Biochemist: The target is a bacterial Fe-S hydro-lyase tartrate dehydratase alpha-type catalytic domain-containing protein, possibly just one domain of it: MRPNAVDSLSGRNSGNNLGVEYPTFHFEEWEENYLQVKLLLKGGGSENVGIQYKLPHSPLKAGRDLEGVRKVVLDAVYQAQGKGCAPSVLGIALGSDRGYGYVHAKEQLFRPLKDVNPAPELAELEDRLLRDCNELGIGPMGFGGQTTVFGVKIGAYHRLPACYFVSVAYNCWACRRAQMTVQDEKVEYS

The starting design is a 64-residue minibinder: MSDEELLEEAARQAPEPIELAMPLAKKLGPNAKGFKVYFSFEIPDPDDPDRYWNVELEINFPRS

In silico complex, binder last:
Amino acid sequence: MRPNAVDSLSGRNSGNNLGVEYPTFHFEEWEENYLQVKLLLKGGGSENVGIQYKLPHSPLKAGRDLEGVRKVVLDAVYQAQGKGCAPSVLGIALGSDRGYGYVHAKEQLFRPLKDVNPAPELAELEDRLLRDCNELGIGPMGFGGQTTVFGVKIGAYHRLPACYFVSVAYNCWACRRAQMTVQDEKVEYS
Amino acid sequence: MSDEELLEEAARQAPEPIELAMPLAKKLGPNAKGFKVYFSFEIPDPDDPDRYWNVELEINFPRS
Repeated sequence: MRPNAVDSLSGRNSGNNLGVEYPTFHFEEWEENYLQVKLLLKGGGSENVGIQYKLPHSPLKAGRDLEGVRKVVLDAVYQAQGKGCAPSVLGIALGSDRGYGYVHAKEQLFRPLKDVNPAPELAELEDRLLRDCNELGIGPMGFGGQTTVFGVKIGAYHRLPACYFVSVAYNCWACRRAQMTVQDEKVEYS
Repeated sequence: MSDEELLEEAARQAPEPIELAMPLAKKLGPNAKGFKVYFSFEIPDPDDPDRYWNVELEINFPRS
């Protein structure tokens, strides 16, 4: 029997997905004029492999630029494969702060798989990383074969000057998604 | 499973988190901009009784 929400001190299950400060609710502004519900299924392992870097990142010679972002994201995917995650979609956030940067990275996972990033430099990086991530297993180390990335989704956010965070979130399996939009009394699913 | 069926299944399996989120939306009322609420909870896999899914749910409410 899998627990619904677990008390971090006692290990006891709440039985109903509620607990002390749980669920954790994140609130942001929404500027559109329609109601929308998005659902994404994640395996528990995908949350455990989420990671955050700060640029510059000396071990990878990753500077404060998009090439540095590419380097740390490739490292993140490599690390996730070593922990038994087969990433299907990457959600990435550049900047923000340490806490909300990761929330933003998870929010990128909701983007449609076939969208195009409106920021041209990010659209290019998303395409480049998609190719690079799917080629990781071709190297001499032989870990590949299980990486089947369908999407790389990057958001860029303002930050404190010295705090260039790169937050990476995953879905590690073929995942199910659902979306409902309500506008002018019309309901649409996708 | 269709999108509608998946959304209904999530709401049926874990109504408590959703029910908790709705009063927060009402408190924001007509004096607030539209907002998004994002949270996670667990449901059993409808196709495998020994597996569970972490549901990431985002609800975007327009300005009233």

How does it sit?

Structural biologist: All the structures and binding outcomes here are computed, not measured. The binder's first strand pairs with the target's backbone from H26 to W30, and its second with the stretch from Q36 to K42. Its first helix rests against target L39, A178 and Y189, and its second against target P23, F25 and F27. Each trial changes the baseline, the best design so far.

Biochemist: If the binder acquires Y to Q at position 38 and E to Y at 42, which way does binding move?

Structural biologist: Probably nowhere; the prediction stays flat. Q38 keeps the backbone hydrogen bond to target H26 but loses the ring's packing against target V103, K106 and F110. Y42 trades a salt bridge with target R2 for contact with target N4. The contacts don't explain why this costs so little.

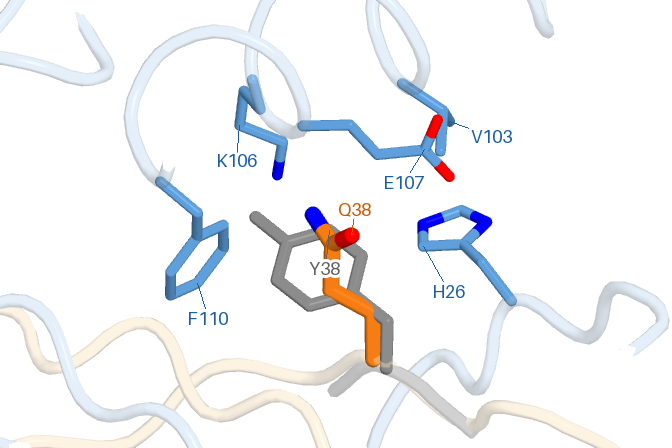
Y to Q at position 38, with the old side chain gray, the new one orange, and target H26, V103, K106 and F110 blue. Only one of the repeated predictions is pictured each time, with dashes for its possible hydrogen bonds; a bond that most other predictions lack is treated as absent in the text.

Biochemist: With G to I at position 34 and E to Y at 56, would binding get stronger?

Structural biologist: No, it is predicted to weaken. In the baseline, G34 hydrogen-bonds to target W30's backbone and E56 forms a salt bridge with target K106. The variant cannot be placed reliably, so its contacts are unknown.

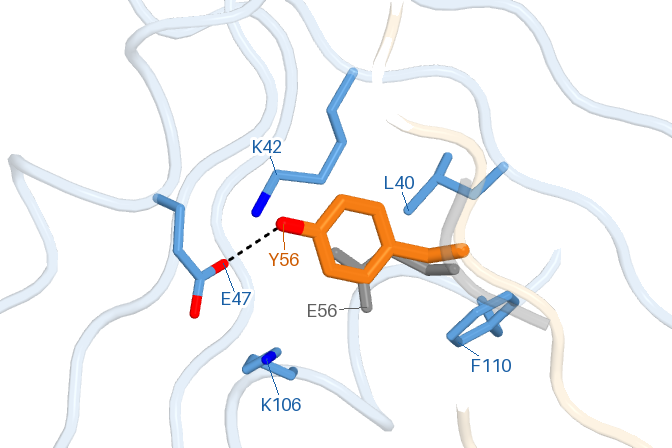
E to Y at position 56, with target K42, E47, K106 and F110.

Biochemist: Is the target bound less tightly after D to L at position 3, L to K at 20, Y to W at 52 and P to K at 62?

Structural biologist: Yes, less tightly, by prediction. Leucine cannot reproduce D3's hydrogen bonds to the backbone of target Q179 and S190, but with four changes and no dependable structure, the cause stays open.

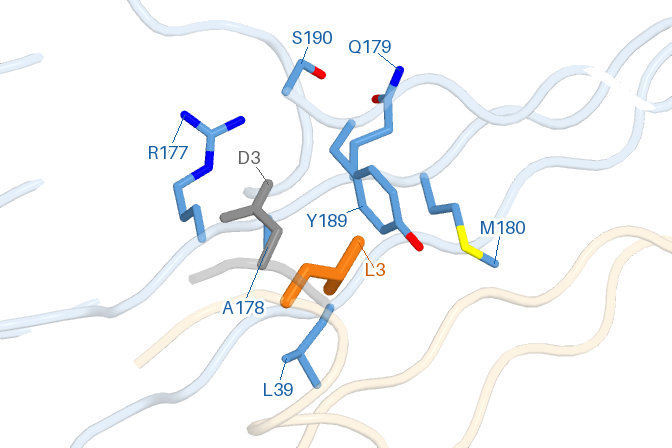
D to L at position 3, with target A178, Q179, Y189 and S190.

Biochemist: What does P to I at position 17 do?

Structural biologist: Nothing notable; predicted binding holds steady. Isoleucine still touches target P23 and exchanges target N17 and L18 for F25, apparently an even trade.

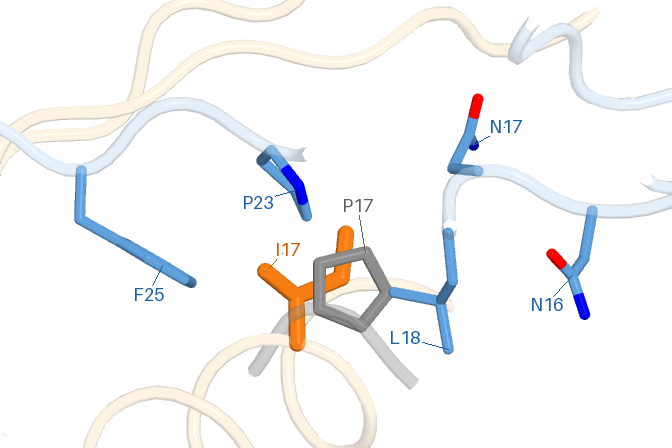
P to I at position 17, with target N17, L18, P23 and F25.

Biochemist: Do P to V at position 17 and E to Q at 58 improve binding?

Structural biologist: No, they are modelled as roughly neutral. Valine sits much as isoleucine does. Q58 loses the salt bridge to target K38 while still lying against it and target F110, suggesting that the charge is dispensable.

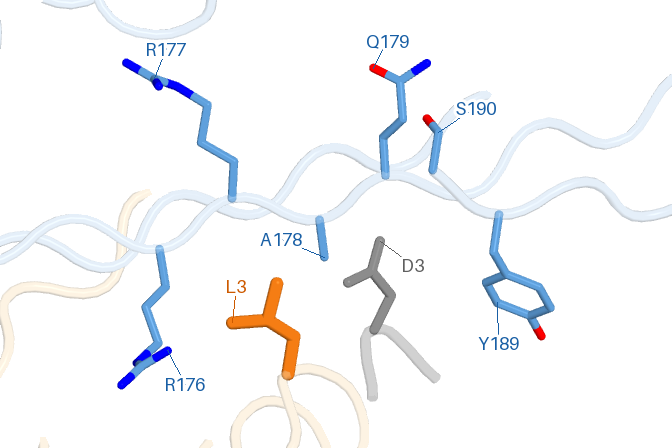
D to L at position 3, with target R176, Q179, Y189 and S190.

Biochemist: There is also the trial just before that one. What are D to L at position 3 and P to I at 62 likely to do?

Structural biologist: Likely diminish binding, according to the prediction. Again D3's hydrogen-bonding side chain goes, now with the proline that rests on target N33, Y34 and L35, and no trustworthy placement emerges. Both trials containing L3 fare worse, though neither isolates it. The starting design remains the baseline through this trial and the V17 and Q58 trial.

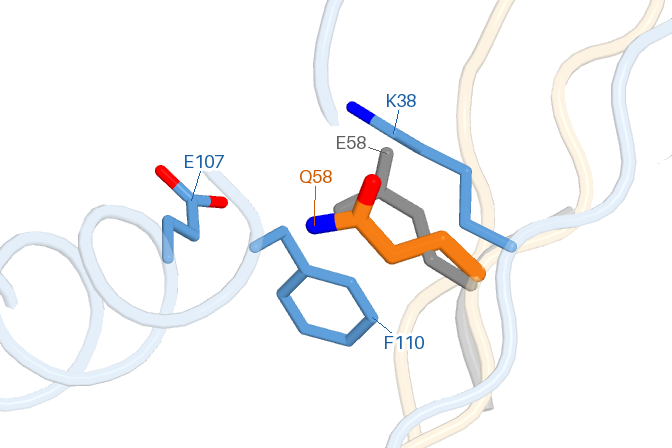
E to Q at position 58, with target K38, E107 and F110.

Biochemist: If the baseline acquires L to I at position 24, which way does binding move?

Structural biologist: It is expected to stay flat. Both hydrophobic isomers cover target F25 and F27.

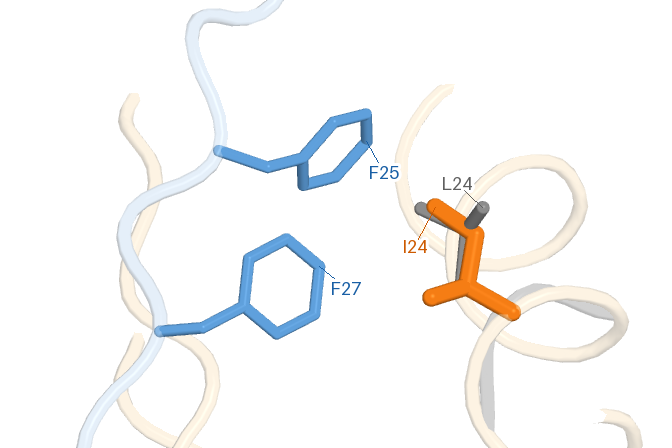
L to I at position 24, with target F25 and F27.

Biochemist: Would E to R at position 4 make binding stronger?

Structural biologist: No, computed binding stays about the same. E4 touches target Y189, whereas arginine finds no lasting partner, so that contact seems to matter little.

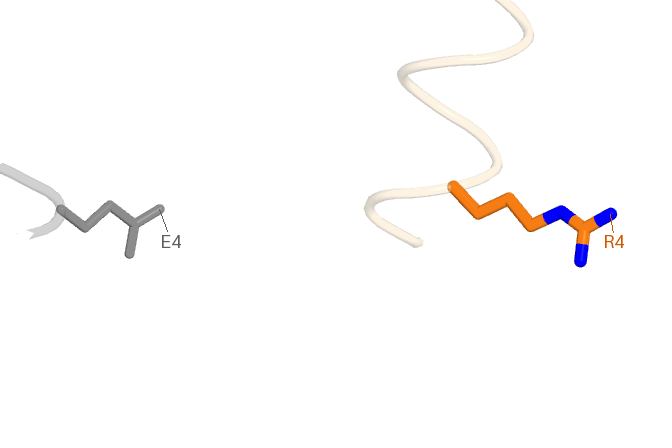
E to R at position 4, with the old binder laid onto the new pose.

Biochemist: Is the target held less tightly after L to R at position 20 and E to I at 58?

Structural biologist: No, more tightly in the prediction, and both changes enter the baseline. R20 preserves contact with target F25. I58 gives up the salt bridge to target K38 but keeps their backbone bond and its contact with target F110. Isoleucine suits strands and aromatic neighbours, which may help, though either change could be responsible.

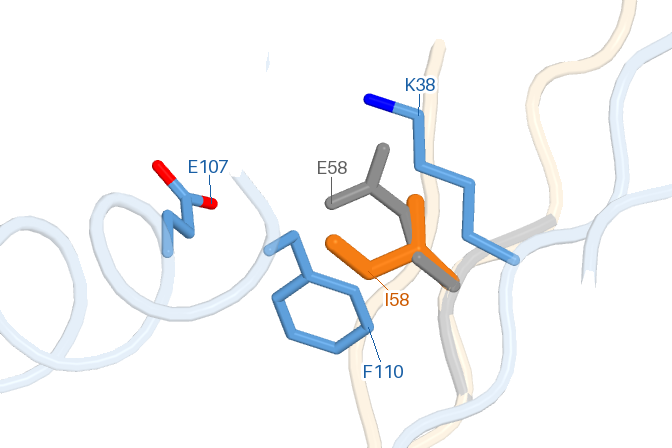
E to I at position 58, with target K38, E107 and F110.

Biochemist: What does F to Y at position 35 do?

Structural biologist: Predicted binding holds steady, so F35 stays. Either ring lies against target F27, and the hydroxyl adds no evident bond.

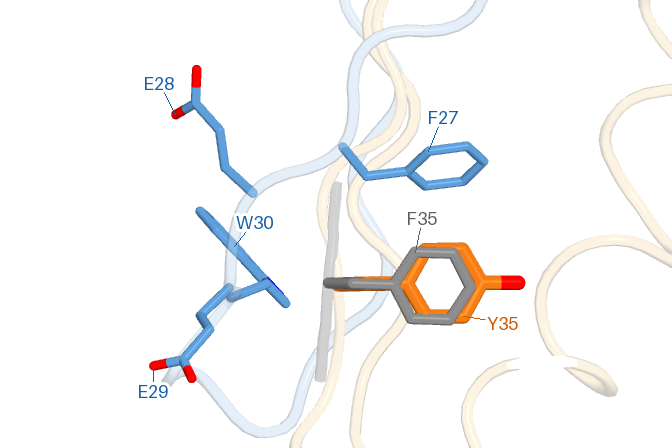
F to Y at position 35, with target F27, E28, E29 and W30.

Biochemist: Do N to G at position 60 and S to Q at 64 improve binding?

Structural biologist: Yes, as modelled, and both are carried forward. Glycine sheds asparagine's side-chain contacts with target W30 and Q36 but keeps the backbone pairing, while binder K36 now reaches W30. Perhaps the smaller residue relieves crowding. Position 64 has no stable contact before or after, yet its contribution cannot be excluded.

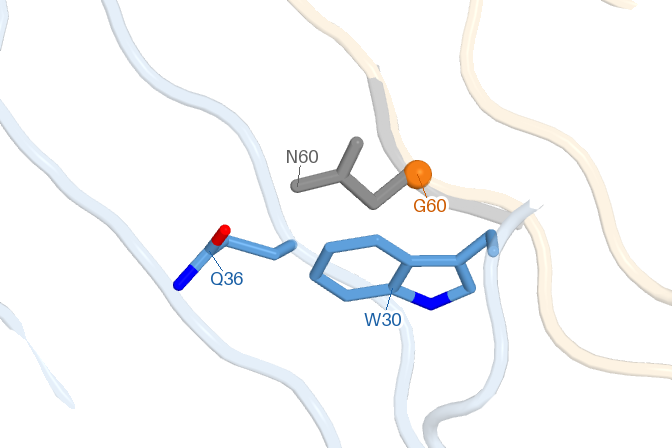
N to G at position 60, with target W30 and Q36.

Biochemist: What is E to Y at position 16 likely to do?

Structural biologist: It is expected to diminish binding. E16 nestles against target N16 and L18, whereas tyrosine settles on nothing, perhaps fitting that loop poorly. Contacts also shift around binder D3.

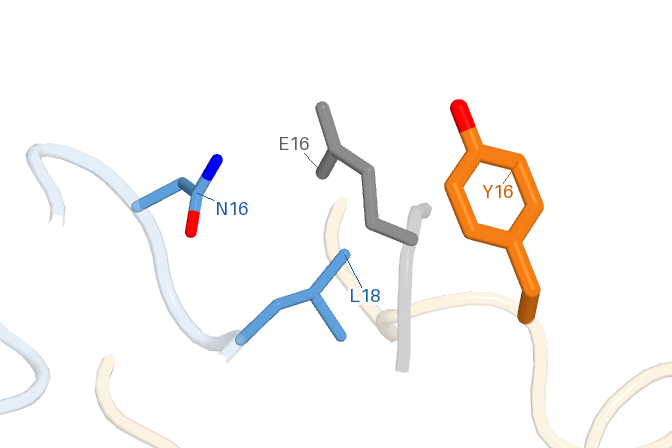
E to Y at position 16, with target N16 and L18.

Biochemist: Suppose the baseline acquires L to R at position 24 and Y to F at 38. Which way does binding move?

Structural biologist: Downward, the prediction says. R24 gains a salt bridge with target E21 but leaves target F25. F38 keeps the tyrosine's contacts and adds target F110, so lost hydrophobic cover at position 24 is the likelier cause.

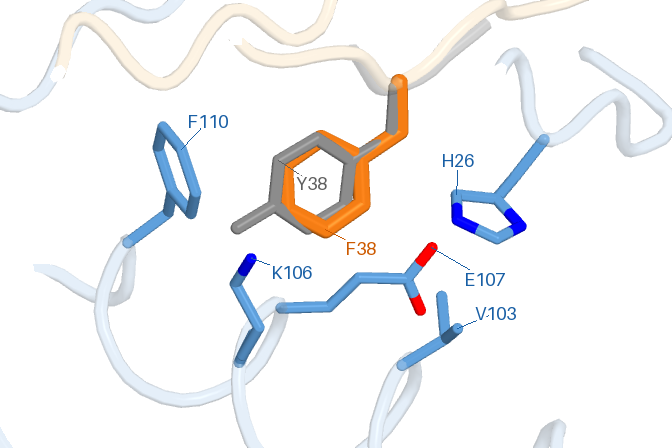
Y to F at position 38, with target H26, V103, K106, E107 and F110.

Biochemist: With L to H at position 6 and E to W at 16, would binding get stronger?

Structural biologist: No, it is predicted to weaken. H6 leaves the leucine's hydrophobic patch, target L39, L41 and A178, for target R176. W16 touches target V37 instead of N16 and L18, suggesting that the binder sits differently.

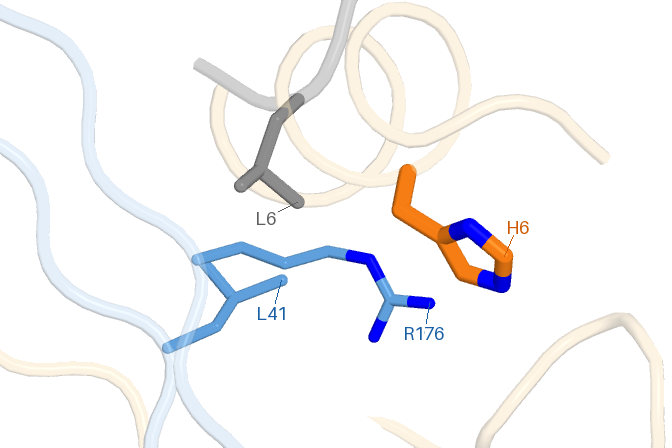
L to H at position 6, with target L41 and R176 and the old binder laid onto the new pose.

Biochemist: Is the target bound less tightly after L to R at position 24 and N to D at 54?

Structural biologist: Yes, less tightly, as computed. This time R24 loses both target F25 and F27. D54 keeps its backbone bond to target K42 while its packing moves to target G43. Both trials with R24 fare worse, although neither tests it alone.

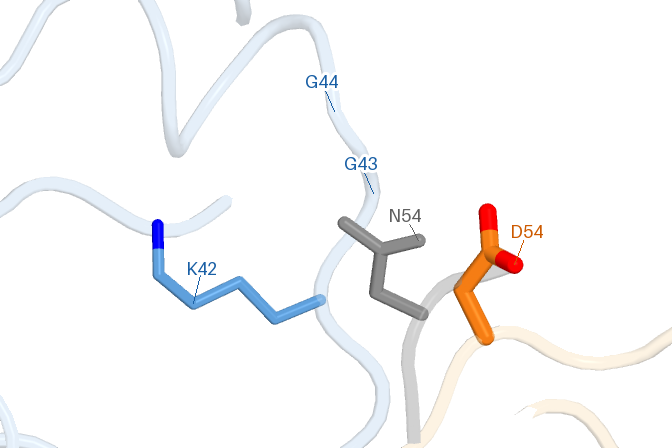
N to D at position 54, with target K42, G43 and G44.

Biochemist: What do L to F at position 7, P to V at 44, L to M at 57 and G to A at 60 do?

Structural biologist: They strengthen predicted binding, and all join the baseline. F7 retains target L39, A178 and Y189 and adds V37, Q179 and M180, plausibly filling that largely hydrophobic site better. V44 reaches target R2, M57 stays on target V37 and L39, and A60 touches target W30. No single change can take the credit.

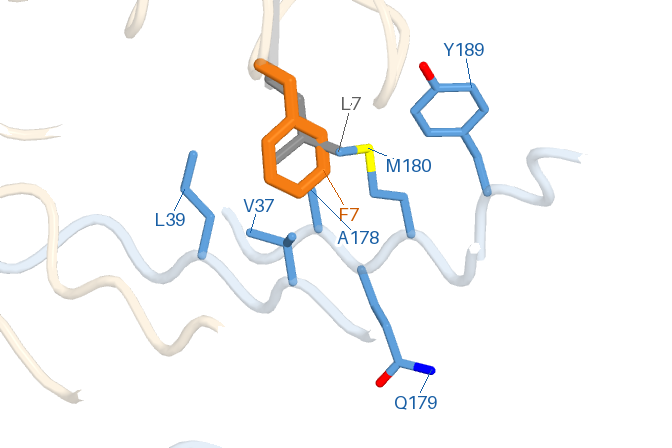
L to F at position 7, with target V37, L39, A178, M180 and Y189.

Biochemist: Does P to I at position 30 improve binding?

Structural biologist: Yes, in the prediction, and it is kept. Proline has no lasting contact, whereas isoleucine reaches target F27. Binder A25 also meets that ring and L24 regains target F25, so the gain probably reflects a fuller hydrophobic cluster.

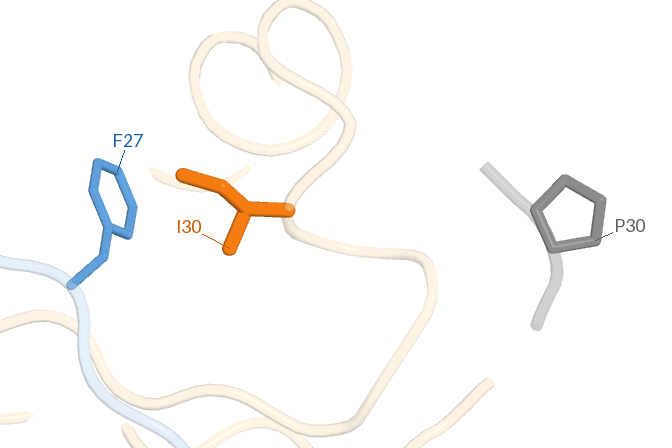
P to I at position 30, with target F27 and the old binder laid onto the new pose.

Biochemist: What is G to Y at position 34 likely to do?

Structural biologist: It is predicted to diminish binding sharply. Tyrosine keeps the backbone bond to target W30 and adds packing along target W30 to N33, so the contacts don't explain the drop. The binder's loop may need glycine's small size or backbone freedom, which would also fit the trial containing I34.

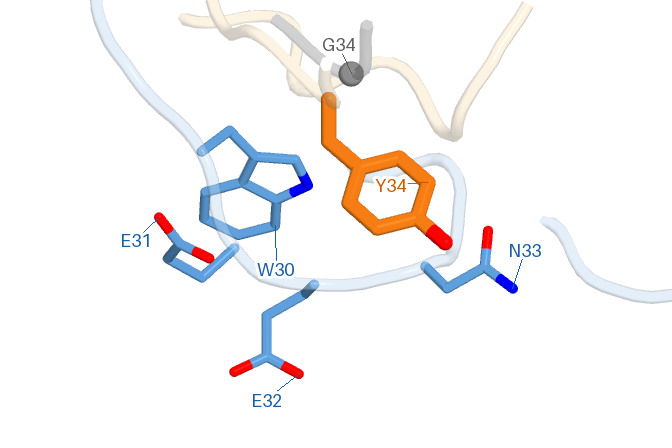
G to Y at position 34, with target W30, E31, E32 and N33.

Biochemist: Which design comes out best?

Structural biologist: The baseline carrying F7, R20, I30, V44, M57, I58, A60 and Q64: MSDEELFEEAARQAPEPIERAMPLAKKLGINAKGFKVYFSFEIVDPDDPDRYWNVEMIIAFPRQ

It is predicted to be far better than the start, with a confidently modelled interface.

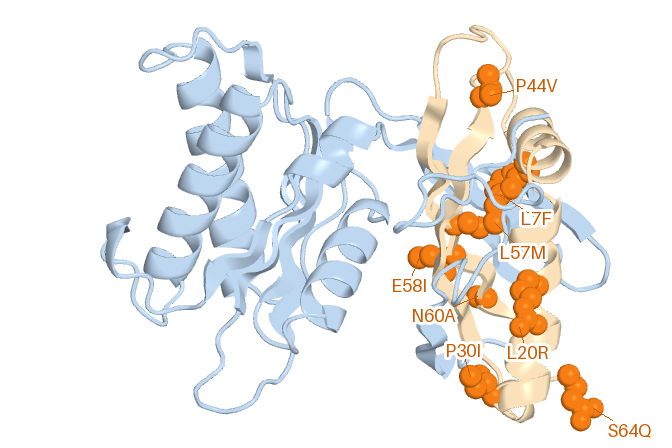
The whole final complex, with the target pale blue, the binder pale orange and side chains that differ from the start as orange spheres.

Biochemist: So what does this target want from a binder?

Structural biologist: The predictions favor backbone pairing along both binder strands, surrounded by hydrophobic packing. Target F25 and F27 suit leucine or isoleucine at binder position 24, isoleucine at 30 and an aromatic ring at 35. The patch around target V37, L39 and M180 accommodates phenylalanine at 7, with L6 and M57 nearby. F7, isoleucine at 58 beside target F110, and a small residue at 60 are all favored, though only in combination with other changes.

The predictions also favor keeping binder G34 and E16 and, less certainly, D3 and L6, while positions 4 and 17 tolerate the substitutions tried. They argue against bulk at 34, large aromatics at 16 and probably arginine at 24, even where these offer new contacts.